# Editing a minibinder against dihydroneopterin aldolase

The target is bacterial 7,8-dihydroneopterin aldolase, an enzyme of folate biosynthesis.

Target sequence: MGKIYLKNMKFYAYHGCLGEEKKIGADYVVNLEVTANLENPSKTDKLKDAIDYVLLNEIVGVEMKKRSNLLENVADRIAKSVFNSFTSVDAVKVLVSKKNPPVRGSLDDVSVSIKRKRN

Starting binder, 93 residues: GRRLRRLFRRLLRREMRELRRALREYGYSEEEVEAVIAEFAENAQEFLEWLLESDKYSDEEKERLMDRYLRGSAYLDRQYYRGLARIERALRQ

Modelled complex:
């Protein structure tokens, strides 16, 4: 029903299939959108009733440390971790952007977006 | 080279100092702090050896990559261990 957005969270990580990516690492930006019923916290004004966006940020950071070959895999893992941590979450959209990828040409970044709904 | 190794050690000590301070602030014990620092330093040394063996990069590029790696890796570890500590406390509440 309502949405929580965490915009432009910055990380350093080692995702990718290429040997250099595994060794050197890269800068990443993650955007997270969480869909949940926000009625209760809107009325109680209690943190325990809310989806703690500070905790959301920390969850993303923990998952970004775990190396994946594909950006799709880390995006999916982030979504799953959010669902497991907050039972009130109905849907998650994750956008993972890798800055300055090792691709010939003048790409600034490569981004993968995954949207998941709770089963 | 010898000059690159010296620069790397200086940069590594800087980042280790900052990481220790952060880990202590997050509430880790001295034993836990030193274990994390040892792992960070070991990984950094492996990166250095890989980089020095490469013939793809000039010395100037290697200097930039060393600084980028050390700052990025330390930043990631600070976020990771902060996150683990915070999540652990949330689960125990």
């Amino acid at each position: 029903m309502g949405k929580i957005y965490l915009k432009n969270m910055k990380f350093y990580a080692y995702h990718g299939c290429l040997g250099e990516e595994k060794k050197i690492g890269a800068d990443y930006v993650v955007n997270l959108e969480v869909t949940a019923n926000l009625e209760n916290p809107s009325k109680t004004d209690k943190l325990k009733d809310a989806i703690d966006y500070v905790l959301l940020n920390e969850i993303v950071g923990v998952e970004m440390k775990k190396r994946s070959n594909l950006l799709e895999n880390v995006a999916d893992r982030i979504a799953k971790s959010v669902f497991n941590s907050f039972t009130s979450v109905d849907a998650v959209k994750v956008l993972v952007s890798k800055k300055n990828p090792p691709v010939r040409g003048s790409l600034d970044d490569v981004s993968v977006s995954i949207k998941r709904k709770r089963n | 080279g010898r000059r690159l190794r010296r620069l790397f050690r200086r940069l590594l000590r800087r980042e280790m100092r900052e990481l220790r301070r952060a880990l202590r602030e997050y509430g880790y014990s001295e034993e836990e702090v030193e274990a994390v620092i040892a792992e960070f330093a070991e990984n950094a040394q492996e990166f250095l050896e890989w980089l020095l063996e490469s013939d793809k990069y000039s010395d100037e590029e290697k200097e930039r990559l060393m600084d980028r790696y050390l700052r990025g890796s330390a930043y990631l570890d600070r976020q990771y261990y902060r996150g683990l500590a915070r999540i652990e406390r949330a689960l125990r509440q």

The site on the target includes a strand running from K10 to A13, the adjoining Y14, a helix carrying E20, K23 and I24, and another helix spanning V54 to K65. The starting binder covered it mainly with helix 3, helped by helix 2 and a loop.

All structures and binding effects described here were computed, not measured. Each round edited the binder and compared the result with the parent sequence, meaning the best design up to that point.

## Round 1: L76V

Binder L76, in helix 3, lay against target Y12, Y14 and K65. With valine there, the design scored far below the parent sequence. V76 still met Y12 and K65 but missed Y14. Binder R68 traded its hydrogen bond with the target G25 backbone for one with Y12, and binder Y75 lost its bond to the target K10 backbone. Valine was probably too short to span this patch.

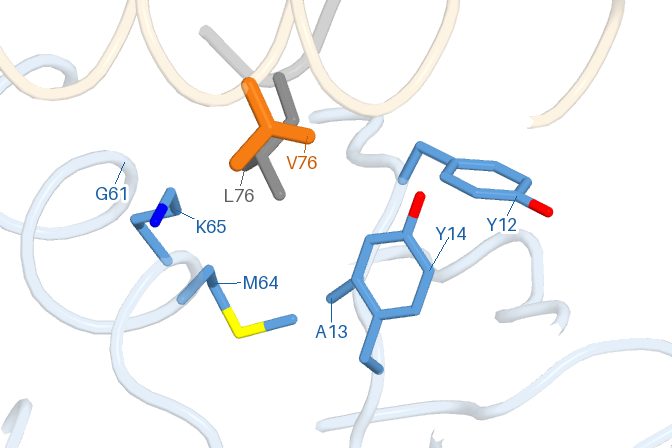
L76V near target Y12, Y14 and K65, with the old side chain gray, the new one orange and target residues blue. Only one of the repeated predictions is pictured each time, with dashes for its possible hydrogen bonds; the text goes by what most predictions agree on, which may be fewer bonds.

## Round 2: F47L, Y80F, I87K

Binder F47, in helix 2, touched target K23 and I24. In helix 3, Y80 met target V62 and K65, while I87 met L55 and I59. Computed binding went down sharply, and the binder could not be placed reliably. Putting a charged lysine against hydrophobic residues is a plausible cause, though the smaller leucine or the missing hydroxyl could also have mattered.

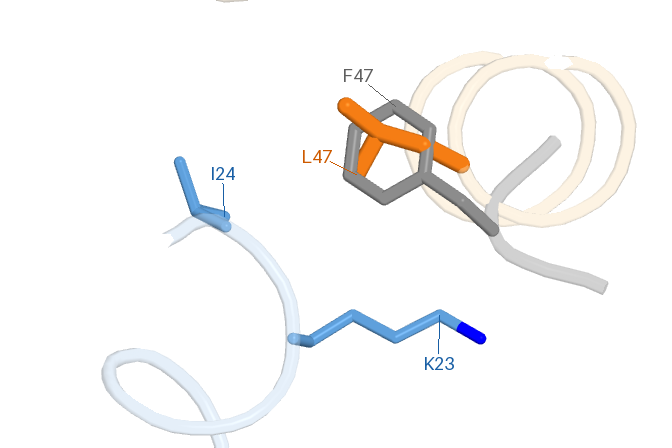
F47L beside target K23 and I24.

## Round 3: R68D, G83Y

Both edits were in helix 3, where R68 hydrogen-bonded to the target G25 backbone and G83 only grazed target E58 and V62. The variant scored far below the parent sequence, with no dependable binding geometry. Aspartate cannot donate arginine's hydrogen bond, and tyrosine may have crowded a close approach between helices.

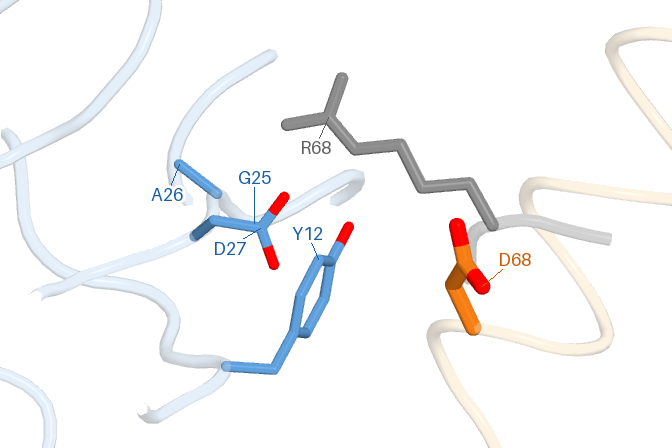
R68D with target Y12, G25, A26 and D27.

## Round 4: L65Q, G83A, I87L

In helix 3, binder L65 rested on target I24, G83 skimmed E58 and V62, and I87 contacted L55 and I59. Computed binding fell steeply, and the arrangement of the complex became uncertain. Glutamine may have been a poor partner for I24, or the other edits may have spoiled the fit against the target helix.

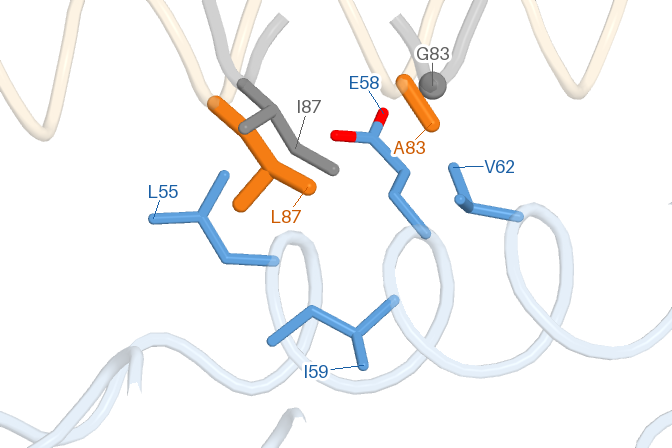
I87L and G83A facing target L55, E58, I59 and V62.

## Round 5: L76D

Aspartate replaced the leucine that touched target Y12, Y14 and K65. This design scored below the parent sequence. D76 formed a salt bridge with K65 but gave up both tyrosines. Binder E61 and R68 found new partners, while Y80 and L84 came off target V62 and I87 came off I59. The added charge pair apparently did not repay the lost packing.

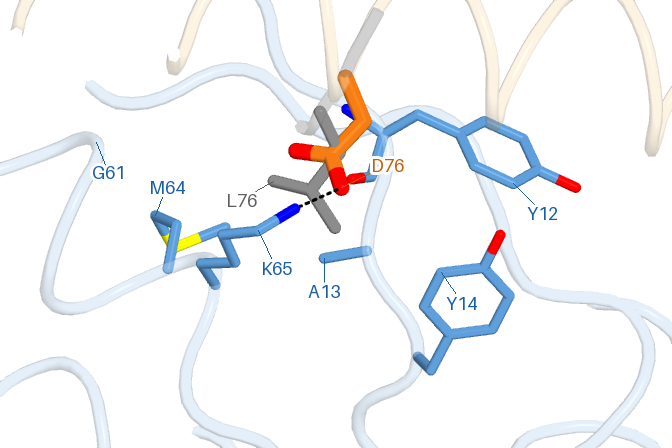
L76D among target Y12, Y14 and K65.

## Round 6: Q79M

Binder Q79, in helix 3, sat against target F11. Computed binding went down with methionine, which only brushed F11 and N57. Binder Y75 also lost F11, L76 lost target Y12, and R68 moved from the target G25 backbone to Y12 and D27. A greasier side chain seems to have seated the helix less well along the strand.

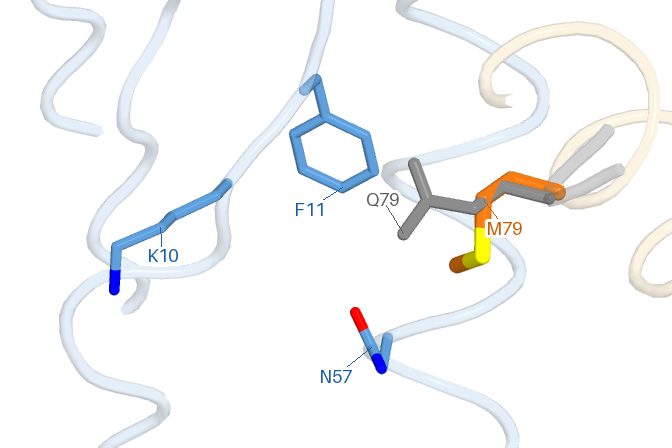
Q79M near target K10, F11 and N57.

## Round 7: L76I, L84A

Binder L76 covered target Y12, Y14 and K65, and L84, two turns along helix 3, leaned on V62. The pair scored far below the parent sequence and gave no trustworthy placement. Isoleucine branches close to the backbone, as valine does, and may have fitted poorly. Alanine also offered less surface to V62, so the cause remained unresolved.

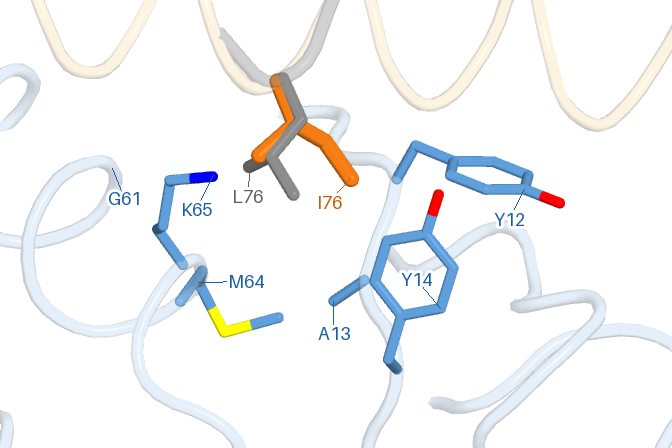
L76I, laid onto the parent sequence's pose, near target Y12, Y14 and K65.

## Round 8: L76I, Y80R

Here L76, the partner of target Y12, Y14 and K65, changed along with Y80, which lay over V62 and K65. Computed binding dropped a long way, leaving the binder's position in doubt. Arginine could have been repelled by K65, but isoleucine was never tried alone and may have contributed.

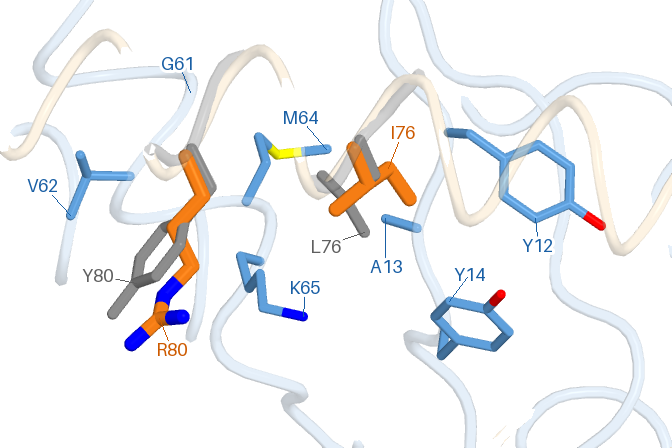
L76I and Y80R, laid onto the parent sequence's pose, with target Y12, Y14, V62 and K65.

## Round 9: A90D

Binder A90, near the end of helix 3, nestled against target L55. The aspartate variant scored below the parent sequence. D90 hardly reached L55, and a carboxylate probably suited that hydrophobic neighbor poorly. Binder R68 and R86 gained salt bridges with target D27 and D52, respectively, but R68 lost its backbone bond to G25.

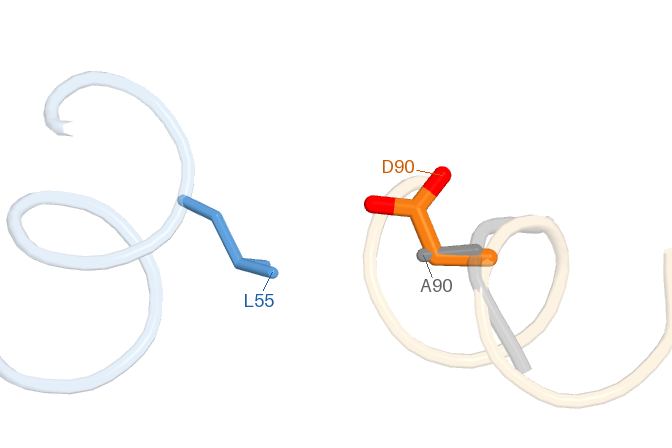
A90D next to target L55.

## Round 10: W50D

Binder W50, in helix 2, spread across target E20, K23 and I24. Computed binding went far down, and no reliable complex emerged. Aspartate removed a broad aromatic surface and brought negative charge near E20, both likely costs.

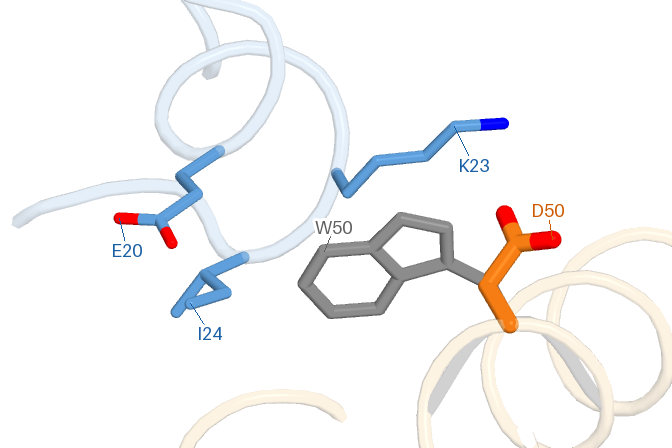
W50D, laid onto the parent sequence's pose, beside target E20, K23 and I24.

## Round 11: L76F, D77Y

Binder L76 contacted target Y12, Y14 and K65, while its neighbor D77 formed a salt bridge with K65. The result scored far below the parent sequence, with an uncertain binding mode. Adjacent aromatic rings may have been too bulky here. The salt bridge was also removed, but this round could not show whether that mattered.

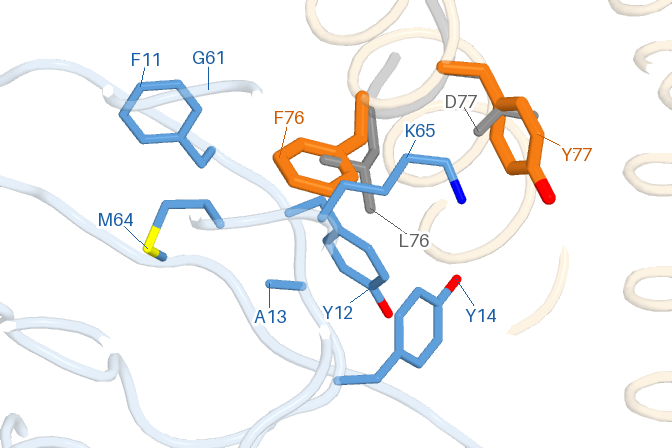
L76F and D77Y around target Y12, Y14 and K65.

## Round 12: Y80I, L84Y

Binder Y80 and L84 both touched target V62, and Y80 also reached K65. Computed binding went down by a wide margin. I80 met target K65 and K66 but left V62, while Y84 kept V62 and hydrogen-bonded to E63. Farther away, binder R68 and Y75 lost their bonds to the target backbone, and Y75 left F11. Moving the ring one turn along may have shifted the whole helix.

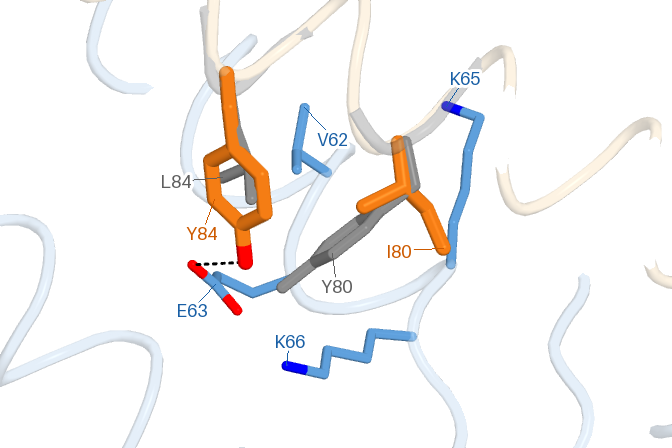
Y80I and L84Y, with the old binder laid onto the new pose, near target V62, E63, K65 and K66.

## Round 13: R82K, I87V

In helix 3, R82 lay along target E58 and formed a salt bridge with it, while I87 touched L55 and I59. This variant scored far below the parent sequence and could not be positioned with confidence. Both edits preserved chemical character but shortened reach, which may have loosened the fit.

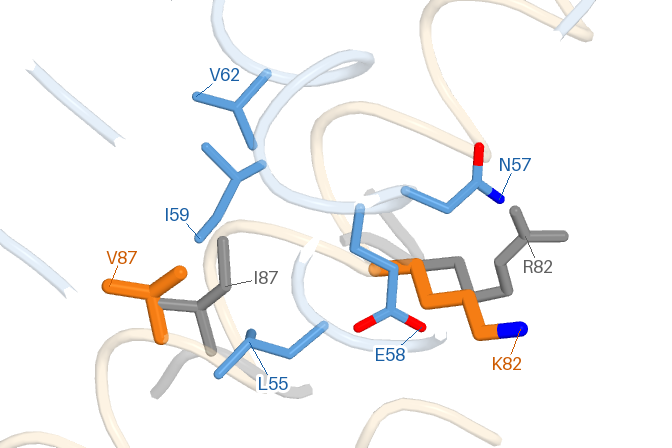
I87V and R82K facing target L55, E58 and I59.

## Round 14: M66Q, R68K

Binder M66, in helix 3, had no consistent target contact, and R68 hydrogen-bonded to the target G25 backbone. Computed binding went up, making this the new parent sequence. Q66 likewise stayed clear of the target, while K68 settled against Y12 and I24. Lysine's hydrocarbon stem plausibly supplied useful packing while retaining positive charge, although an indirect effect of Q66 could not be excluded.

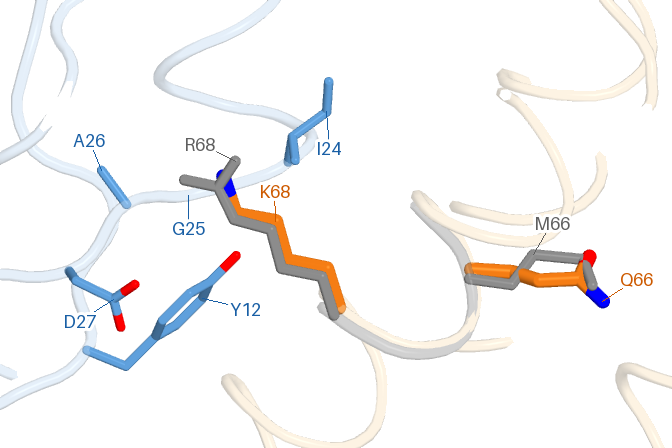
R68K and M66Q, with target Y12, I24, G25 and D27.

## Round 15: R86Y

In the current parent sequence, R86 of helix 3 rested on target E58 and formed a salt bridge with it. Tyrosine scored above that parent and was carried forward. Y86 hydrogen-bonded to target D52 and lay against D52, V54, L55 and E58. The ring probably covered this partly hydrophobic patch better, with its hydroxyl serving the acidic edge.

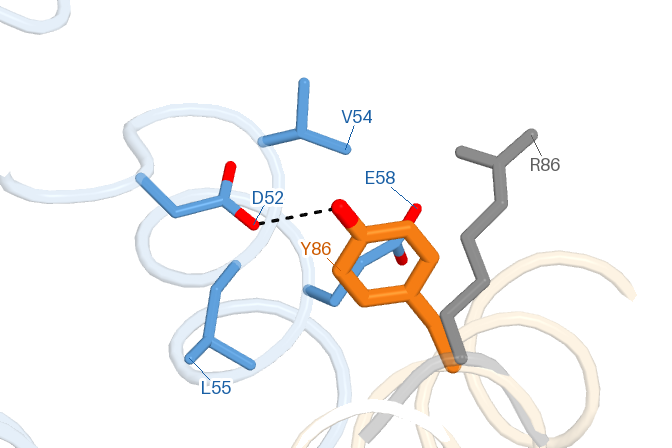
R86Y among target D52, V54, L55 and E58.

## Round 16: K68E

Binder K68 was leaning on target Y12. Reversing its charge sent computed binding far down, so lysine stayed. E68 made only glancing contact with Y12, and binder Y75 lost its packing against target K10. Repulsion from nearby target D27 is a reasonable explanation, and would also fit the R68D-containing variant in round 3.

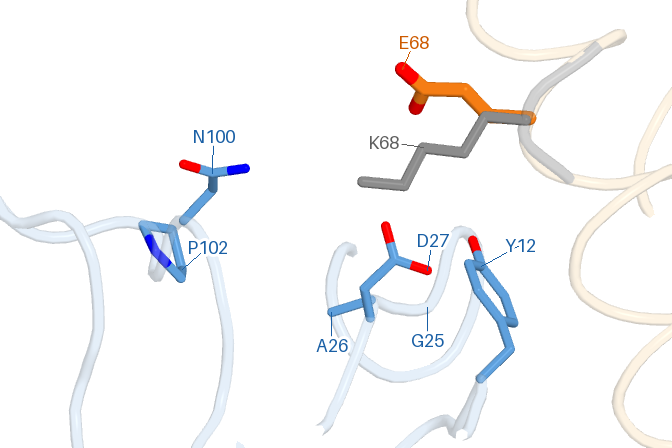
K68E near target Y12, G25 and D27.

## Round 17: Y75R, L76Q, D77G

Binder Y75 touched target K10 and F11 and hydrogen-bonded to the K10 backbone. L76 met target Y12, Y14 and K65, and D77 paired with K65. Together the edits scored above the parent sequence and were kept.

R75 hydrogen-bonded to the target F11 backbone and formed a salt bridge with D27. Q76 retained leucine's partners and added a hydrogen bond to the target Y12 backbone, while G77 had no lasting contact. Bonding to the strand may have outweighed the lost K65 salt bridge, but no single edit could be credited.

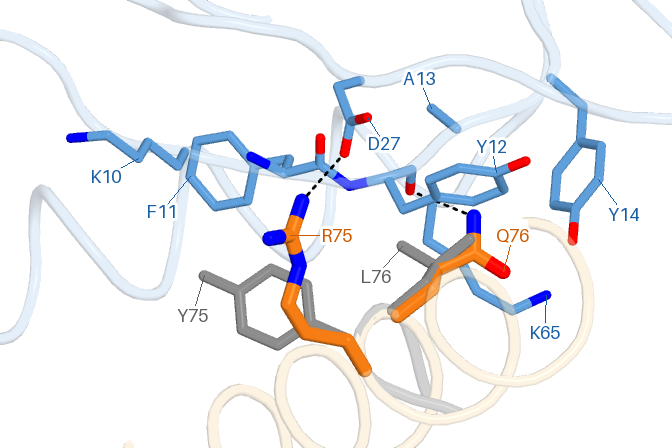
L76Q and Y75R with target F11, Y12, Y14, D27 and K65.

## What this target wants from a binder

The best design came from round 17 and carried M66Q, R68K, Y75R, L76Q, D77G and R86Y. It scored far above the starting binder, with a confidently predicted interface.

Final sequence: GRRLRRLFRRLLRREMRELRRALREYGYSEEEVEAVIAEFAENAQEFLEWLLESDKYSDEEKERLQDKYLRGSARQGRQYYRGLAYIERALRQ

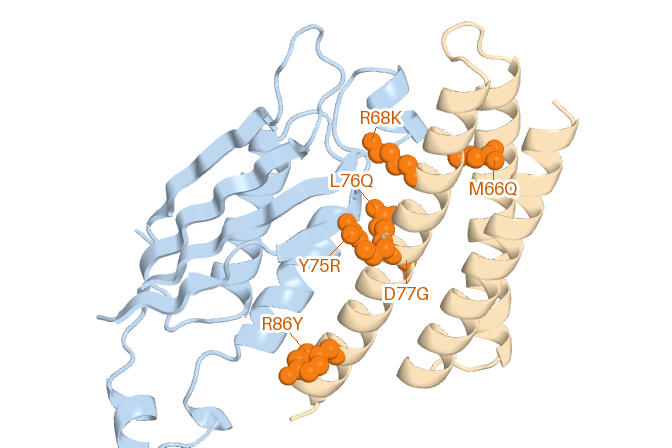
The final complex, with the target pale blue, the binder pale orange and side chains that differ from the start as orange spheres.

Along the target strand, the predictions favor long side chains that combine packing with polar contacts. Binder K68 lay against target Y12 and I24, R75 reached the F11 backbone and D27, and Q76 and Q79 bonded to the backbone at Y12 and K10. Position 76 appears to need enough reach for target Y14, which valine and aspartate both missed.

Against the target helix from V54 to K65, they favor a largely hydrophobic face made of binder Y80, L84, I87 and A90, with R82 pairing with target E58 and tyrosine at 86 reaching D52. Binder F47, W50 and L65 covered the target I24 region, Y57 bonded to E20, and Y69 met Y14. Of these five, only W50 was edited alone, and the evidence for 80, 82, 84 and 87 also came from combined edits.

The predictions argue against acidic residues at binder positions 50, 68, 76 and 90, valine at 76 and methionine at 79. More tentatively, they favor leaving G83 small and I87 unchanged. Salt bridges alone were a poor guide: variants that gained them could score lower, while computed binding rose when one was exchanged for broader packing and a hydrogen bond.